# Tuning a minibinder for the molybdopterin synthase sulfur carrier subunit

A phenylalanine on a β-strand marked this site on the bacterial molybdopterin synthase sulfur carrier subunit, offering an aromatic surface among aliphatic and charged side chains. A helical minibinder of 63 residues was mutated against it. Every structure and every effect on binding described here came from computational prediction, not measurement.

Target sequence: MSRIAARGMITVDVRFFAVLRERAGGERRRVELPGGSTVAALRAHLRERLPELPEGYAVAVGRAYAASEHVLEDGDEVALIPPVSGG

Starting binder: SEEEIEALLDALSKMENKEELRPYLEEFEREYLKGSGMTAQDLIDIFEMNPGPAAAAILEAAQ

Folding the sequences together gives this model.
Amino acid sequence: MSRIAARGMITVDVRFFAVLRERAGGERRRVELPGGSTVAALRAHLRERLPELPEGYAVAVGRAYAASEHVLEDGDEVALIPPVSGG
Amino acid sequence: SEEEIEALLDALSKMENKEELRPYLEEFEREYLKGSGMTAQDLIDIFEMNPGPAAAAILEAAQ
């Protein structure tokens, strides 16, 4: 059984926009996650560490939105984009 | 207007220097993003990182 997936930690660079920037206390946060972690794992990590961060944001990796099952890689830049809902 | 939004998105998709569009994005911010916390600078930054998601954000805000 070959284990090529990262067994250690990966680091992703999270960018916060709009209201998310205010609630996170900054524009960027480096987040360490176990190798093989998905976008869902990132959401859970942020909910635990930043409980004031509103839910409902979209996650973008590279040139497109990323599904919750998307596996993150070391060095990924991840944009968190809140809904720009009317009001 | 819908026509202005479509023109803005078309320009954003084609221009390499998004800073040239800053005055138009600032006007968009005043009309559609008031109260949202999203700024013209945020849109520029998102477009440089993630063009597809940025276009979607503009369309959502214009609704």
């Amino acid at each position: 059984m070959s284990r090529i997936a990262a067994r250690g930690m990966i680091t992703v660079d999270v960018r916060f926009f709009a209201v998310l920037r205010e609630r996170a206390g900054g524009e960027r946060r480096r987040v360490e996650l176990p190798g093989g972690s998905t976008v869902a794992a990132l959401r859970a990590h942020l909910r635990e560490r930043l409980p004031e961060l509103p839910e409902g944001y979209a996650v973008a990796v590279g040139r497109a939105y990323a599904a919750s099952e998307h596996v993150l890689e070391d060095g990924d830049e991840v944009a968190l984009i809140p809904p720009v809902s009317g009001g | 207007s819908e026509e202005e939004i479509e023109a803005l998105l078309d320009a954003l998709s084609k221009m390499e220097n998004k800073e040239e569009l800053r005055p138009y994005l600032e006007e968009f911010e005043r009309e559609y993003l008031k109260g949202s916390g999203m700024t013209a600078q945020d849109l520029i930054d998102i477009f440089e990182m993630n063009p597809g998601p940025a276009a979607a954000a503009i369309l959502e805000a214009a609704q």

Initially, the binder's third helix laid Asp42, Asp45 and Ile46 against that phenylalanine, target Phe17, with the aspartates forming salt bridges to target Arg21 and Arg15, respectively. The following loop and fourth helix met the target loop from Gly62 to Tyr65, and the helix's far end reached target Val84. Each mutant was made from and compared with the parent, meaning the best design up to that point.

## Met49→Phe/Pro53→Val

Carrying Met49→Phe/Pro53→Val, the binder was predicted to bind about as well as the parent, which was retained. Binder Met49 had rested on target Arg15, Glu77 and Ala79, and binder Pro53 on target Ala60, Ala64 and Tyr65. The mutant could not be placed reliably, so the tie had no structural explanation.

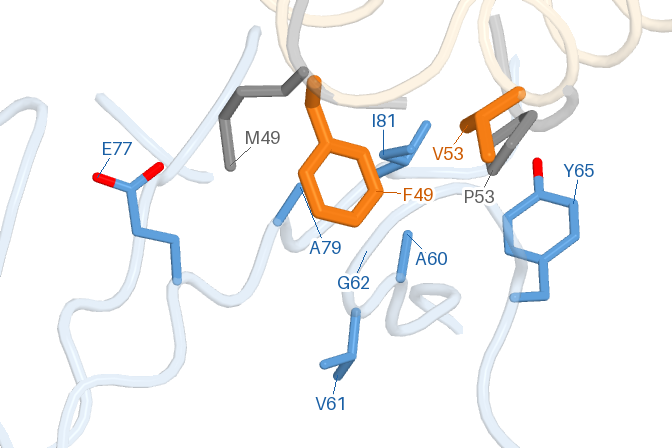
Met49→Phe/Pro53→Val overlaid on the parent's pose near target Ala60, Tyr65, Glu77 and Ala79, with old side chains gray, new ones orange and target residues blue. In every panel, a dashed line is a polar contact in that particular model; the text follows the consensus of the predictions, so the two can differ.

## Asn50→Ser

Asn50→Ser produced tighter predicted binding and was carried forward. In the binder's loop, asparagine had touched target Ala60 and hydrogen-bonded to the backbone of target Gly62. Serine kept that bond and leaned on target Arg63 instead, suggesting that a shorter polar group fitted better between the loops.

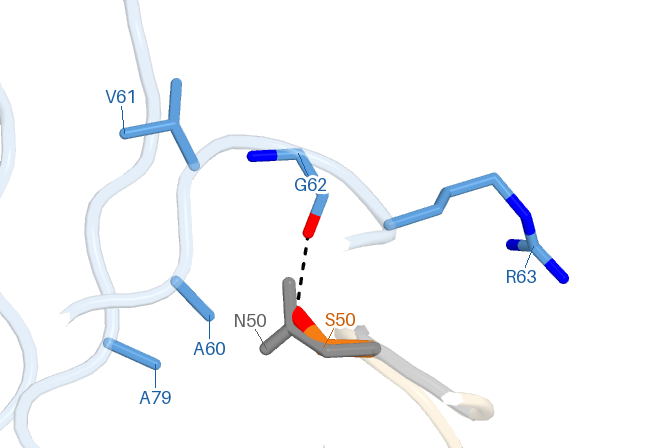
Asn50→Ser beside target Ala60, Gly62 and Arg63.

## Pro53→Trp

Pro53→Trp was modelled as far looser than the parent and was dropped. Proline, early in the binder's fourth helix, had nestled against target Ala60, Ala64 and Tyr65. No dependable pose emerged for tryptophan, whose large ring may have lacked room.

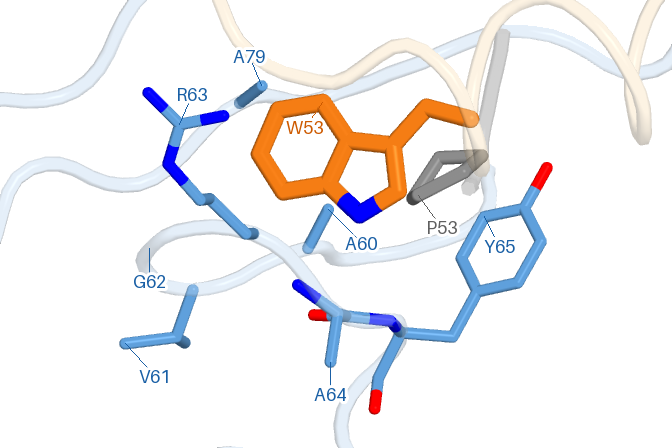
Pro53→Trp beside target Ala60, Ala64 and Tyr65.

## Pro53→Asn

With Pro53→Asn, the computed complex appeared much less stable, and the parent stood. The pose was again uncertain. Asparagine's amide needs hydrogen-bond partners and may have been a poor substitute for proline's nonpolar contacts.

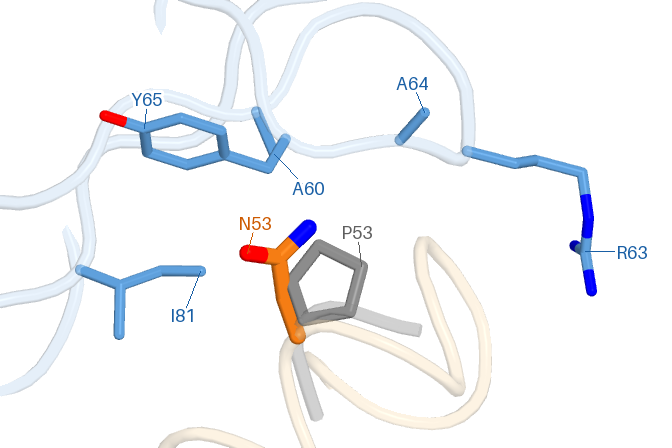
Pro53→Asn near target Ala60, Ala64 and Tyr65.

## Pro51→Tyr

For Pro51→Tyr, predicted binding deteriorated, and proline stayed. It had lain against target Arg63 at the start of the binder's fourth helix, a place that often suits proline's restricted backbone. The tyrosine mutant's placement was too doubtful to show what replaced that contact.

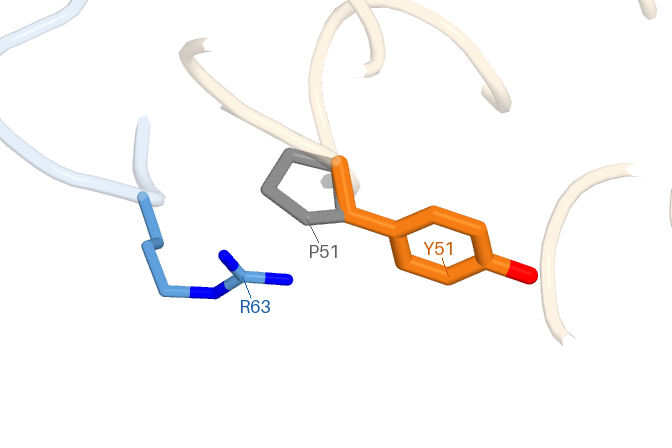
Pro51→Tyr next to target Arg63.

## Ala61→Lys

Once Ala61→Lys was introduced, the modelled interaction weakened, so it was set aside. Late in the fourth helix, lysine kept alanine's contact with target Val84 and added a hydrogen bond to its backbone. However, binder Ala56 left target Tyr65 and binder Glu60 left target Val84, losses that perhaps outweighed the new bond.

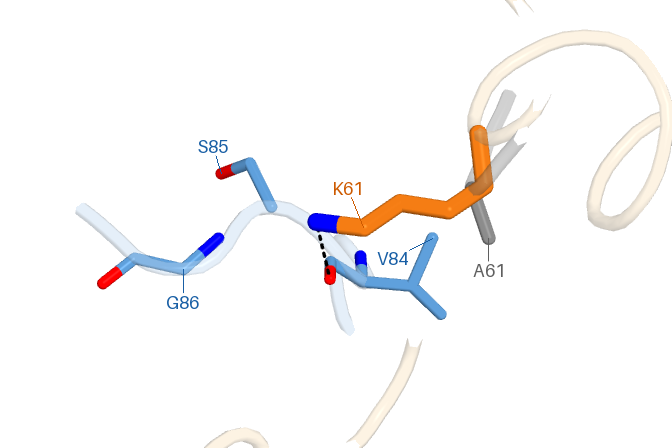
Ala61→Lys beside target Val84, Ser85 and Gly86.

## Pro53→Ala

Carrying Pro53→Ala, the mutant was predicted to be the stronger binder and became the parent. Alanine touched only Tyr65 of proline's target partners, and binder Met38 lost contact with target Val84. Yet binder Ser50 gained hydrogen bonds to the backbone of target Arg63 and Ala64, and binder Gly52 formed a main-chain bond with target Arg63. The smaller residue apparently let its neighbours settle against the target loop.

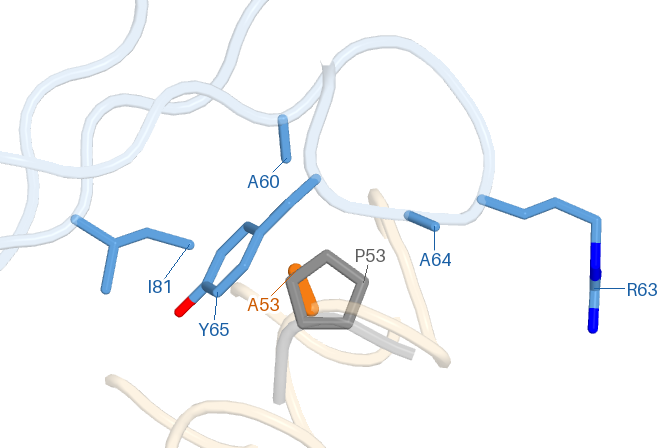
Pro53→Ala among target Ala60, Arg63, Ala64 and Tyr65.

## Glu60→Arg

Glu60→Arg, in the fourth helix, gave looser computed binding and was discarded. Both side chains only grazed target Pro83 and Val84, with arginine also brushing target Gly86. Such faint contacts did not explain the cost of reversing the charge.

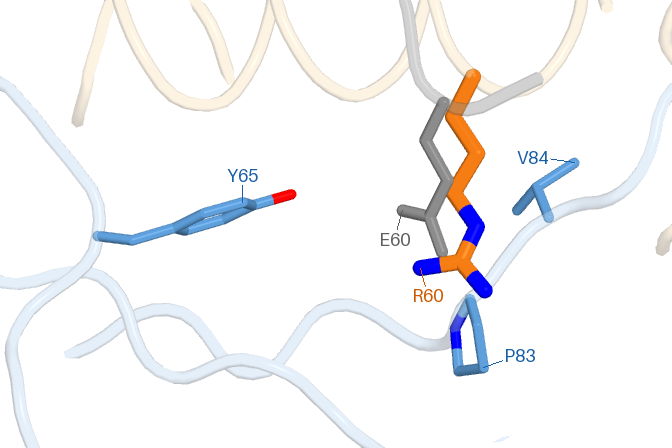
Glu60→Arg near target Tyr65, Pro83 and Val84.

## Glu2→Arg/Ser36→Thr

Glu2→Arg/Ser36→Thr came out tighter in prediction, and both mutations were kept. Position 2, in the binder's first helix, made no lasting target contact with either residue. At loop position 36, serine had skimmed target Val84, and threonine skimmed Ser85 as well. The contacts explained little, and neither mutation could be credited separately.

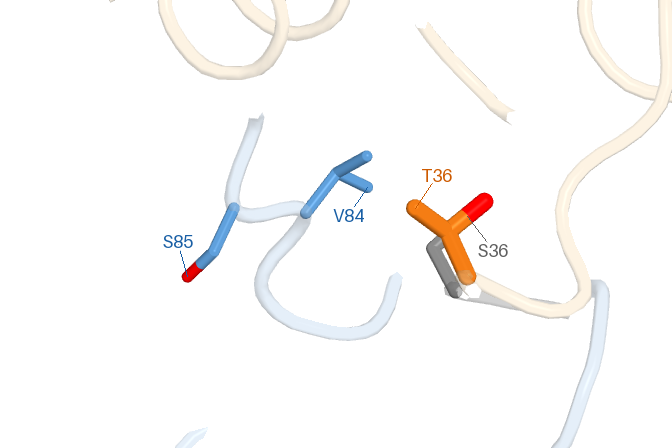
Ser36→Thr near target Val84 and Ser85.

## Ser50→Leu

With Ser50→Leu, the modelled complex appeared far less stable, so serine remained. Leucine reached target Ala60, Ala64 and Tyr65, but serine's hydrogen bonds to the backbone of target Gly62, Arg63 and Ala64 vanished. So did those from binder Gly52 to target Arg63 and binder Glu60 to target Val84. Nonpolar bulk seemingly could not replace a hydroxyl facing exposed backbone.

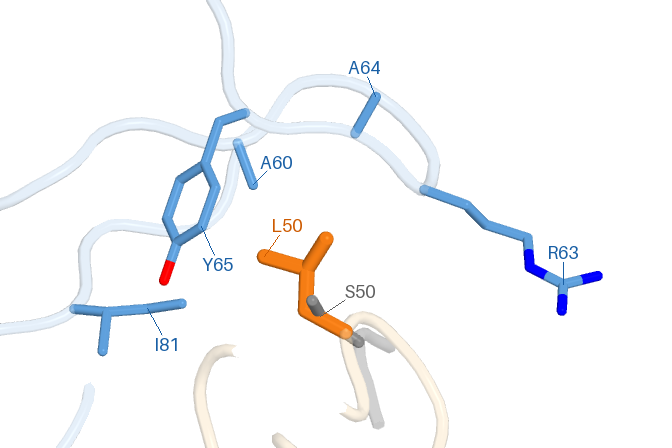
Ser50→Leu near target Ala60, Arg63, Ala64 and Tyr65, with the parent overlaid on the mutant's pose.

## Thr36→Leu

For Thr36→Leu, expected binding deteriorated, and the parent was kept. Leucine pressed on target Val84, which threonine had only brushed, while binder Glu60 lost its hydrogen bond to that valine's backbone. The longer loop side chain may have disturbed the fit there.

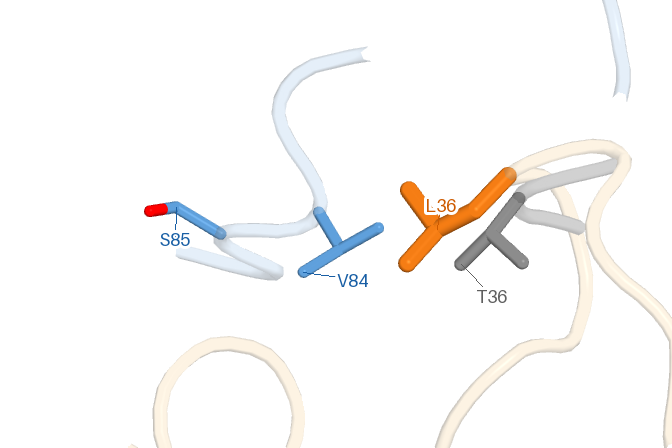
Thr36→Leu beside target Val84 and Ser85.

## Ala57→Val

Once Ala57→Val was introduced, the predicted interaction strengthened, giving a new parent. Midway along the fourth helix, alanine had scarcely reached target Tyr65. Valine sat against target Val84, while binder Ala61 gave up its contact there. Two branched aliphatic side chains plausibly made the snugger hydrophobic pair.

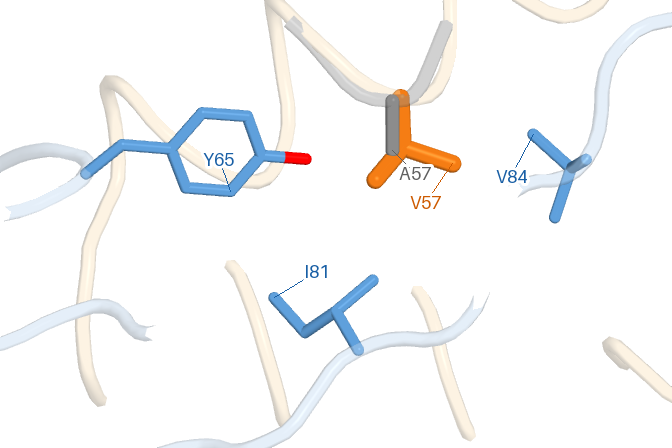
Ala57→Val among target Tyr65, Ile81 and Val84.

## Ile44→Leu

Carrying Ile44→Leu, the binder was computed to be little different from the parent, which stayed. Although in the third helix, neither residue engaged the target consistently, in keeping with a neutral swap.

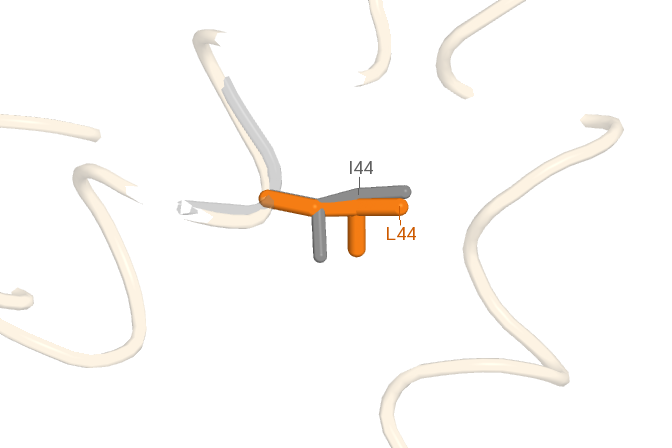
Ile44→Leu, with no target residue close enough to draw.

## Glu16→Lys/Ala53→Val

Glu16→Lys/Ala53→Val produced looser predicted binding and was not kept. Binder loop position 16 had no persistent target contact before or after. Val53 added target Ala64 to alanine's contact with Tyr65, but binder Ser50 lost its bonds to the backbone of target Gly62 and Ala64. Crowding by valine was a plausible cause, though the mutations were not separated.

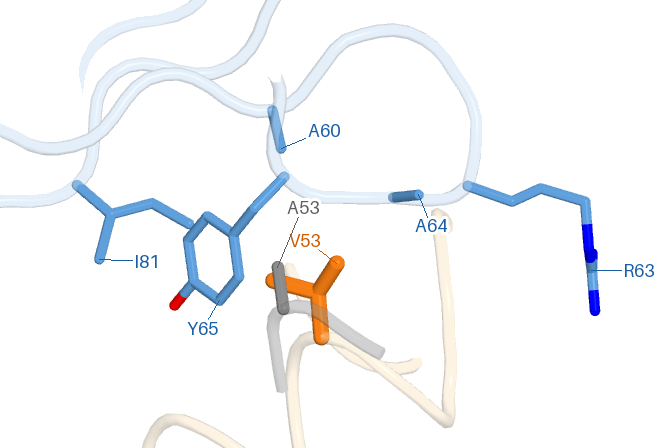
Ala53→Val beside target Arg63, Ala64 and Tyr65.

## Tyr24→Leu

Tyr24→Leu was modelled as practically indistinguishable from the parent and was not adopted. In the binder's second helix, neither side chain held a contact with the target.

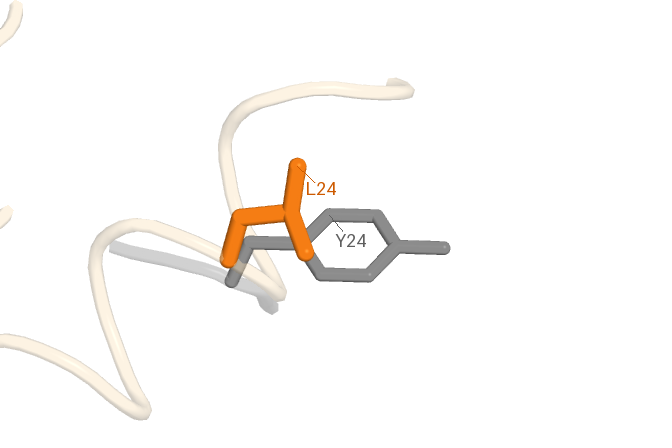
Tyr24→Leu, with no target residue near enough to show.

## Met49→Phe

With Met49→Phe alone, the computed complex appeared far less stable, and methionine was retained. From the end of the third helix, it had spanned target Arg15, Phe17, Glu77 and Ala79. Phenylalanine exchanged target Arg15 for Val78, binder Asp45 lost its salt bridge to Arg15, and binder Asp42 left target Phe17. The rigid ring may have displaced the helix in this parent, although the earlier tie alongside Pro53→Val suggested that the cost depended on context.

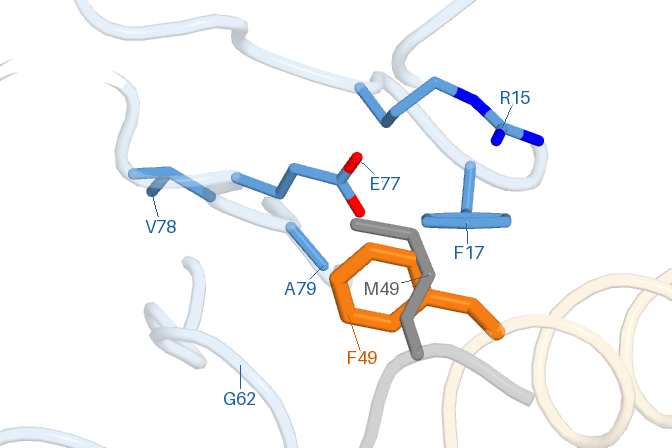
Met49→Phe among target Arg15, Phe17, Glu77, Val78 and Ala79.

## Ala53→Leu

For Ala53→Leu, predicted binding deteriorated sharply, and alanine stayed. Leucine kept the contact with target Tyr65 and extended to target Ala60 and Ile81. Despite gains elsewhere, binder Asp45 again lost its salt bridge and binder Asp42 its contact with target Phe17. Extra bulk here may have levered the third helix out of position.

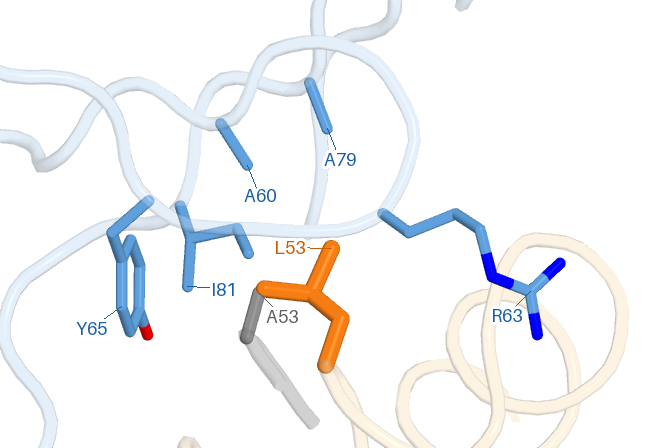
Ala53→Leu among target Ala60, Tyr65 and Ile81.

## The resulting design and the target's preferences

The best design carried Glu2→Arg/Ser36→Thr/Asn50→Ser/Pro53→Ala/Ala57→Val. It was predicted to bind far better than the starting binder, with a confidently modelled interface.

Final binder: SREEIEALLDALSKMENKEELRPYLEEFEREYLKGTGMTAQDLIDIFEMSPGAAAAVILEAAQ

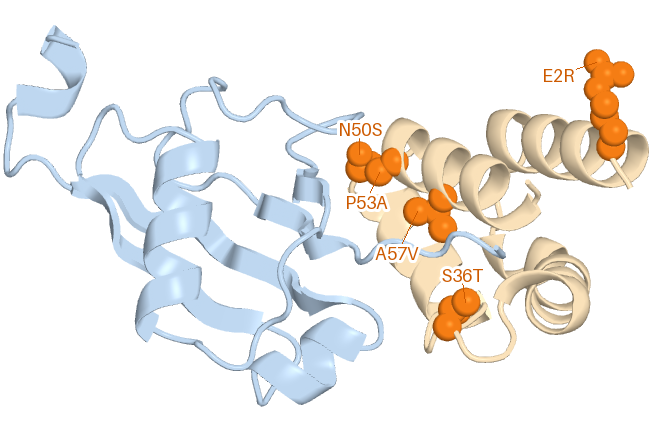
The whole final complex, with the target pale blue, the binder pale orange and side chains that differ from the start as orange spheres.

Along the target's strands, the predictions favored a binder with aliphatic Ile46 and flexible Met49 against target Phe17, and with acidic Asp42 and Asp45 paired to target Arg21 and Arg15. Around target Val84, they favored a valine at binder position 57, accompanied by Met38 and Glu60. Binder positions 38, 42, 45 and 46 were never varied, so their roles rested on contacts alone.

Facing the target loop from Gly62 to Tyr65, the predictions favored compact binder residues: hydrogen-bonding Ser50, then Pro51, the unvaried Gly52, and Ala53. They disfavored leucine at binder positions 36 and 50, tyrosine at 51, anything larger than alanine among the residues tried at 53, the basic residues tried at 60 and 61, and phenylalanine at 49 in the refined interface. Added contact tended to lower predicted binding when it cost an existing hydrogen bond or salt bridge.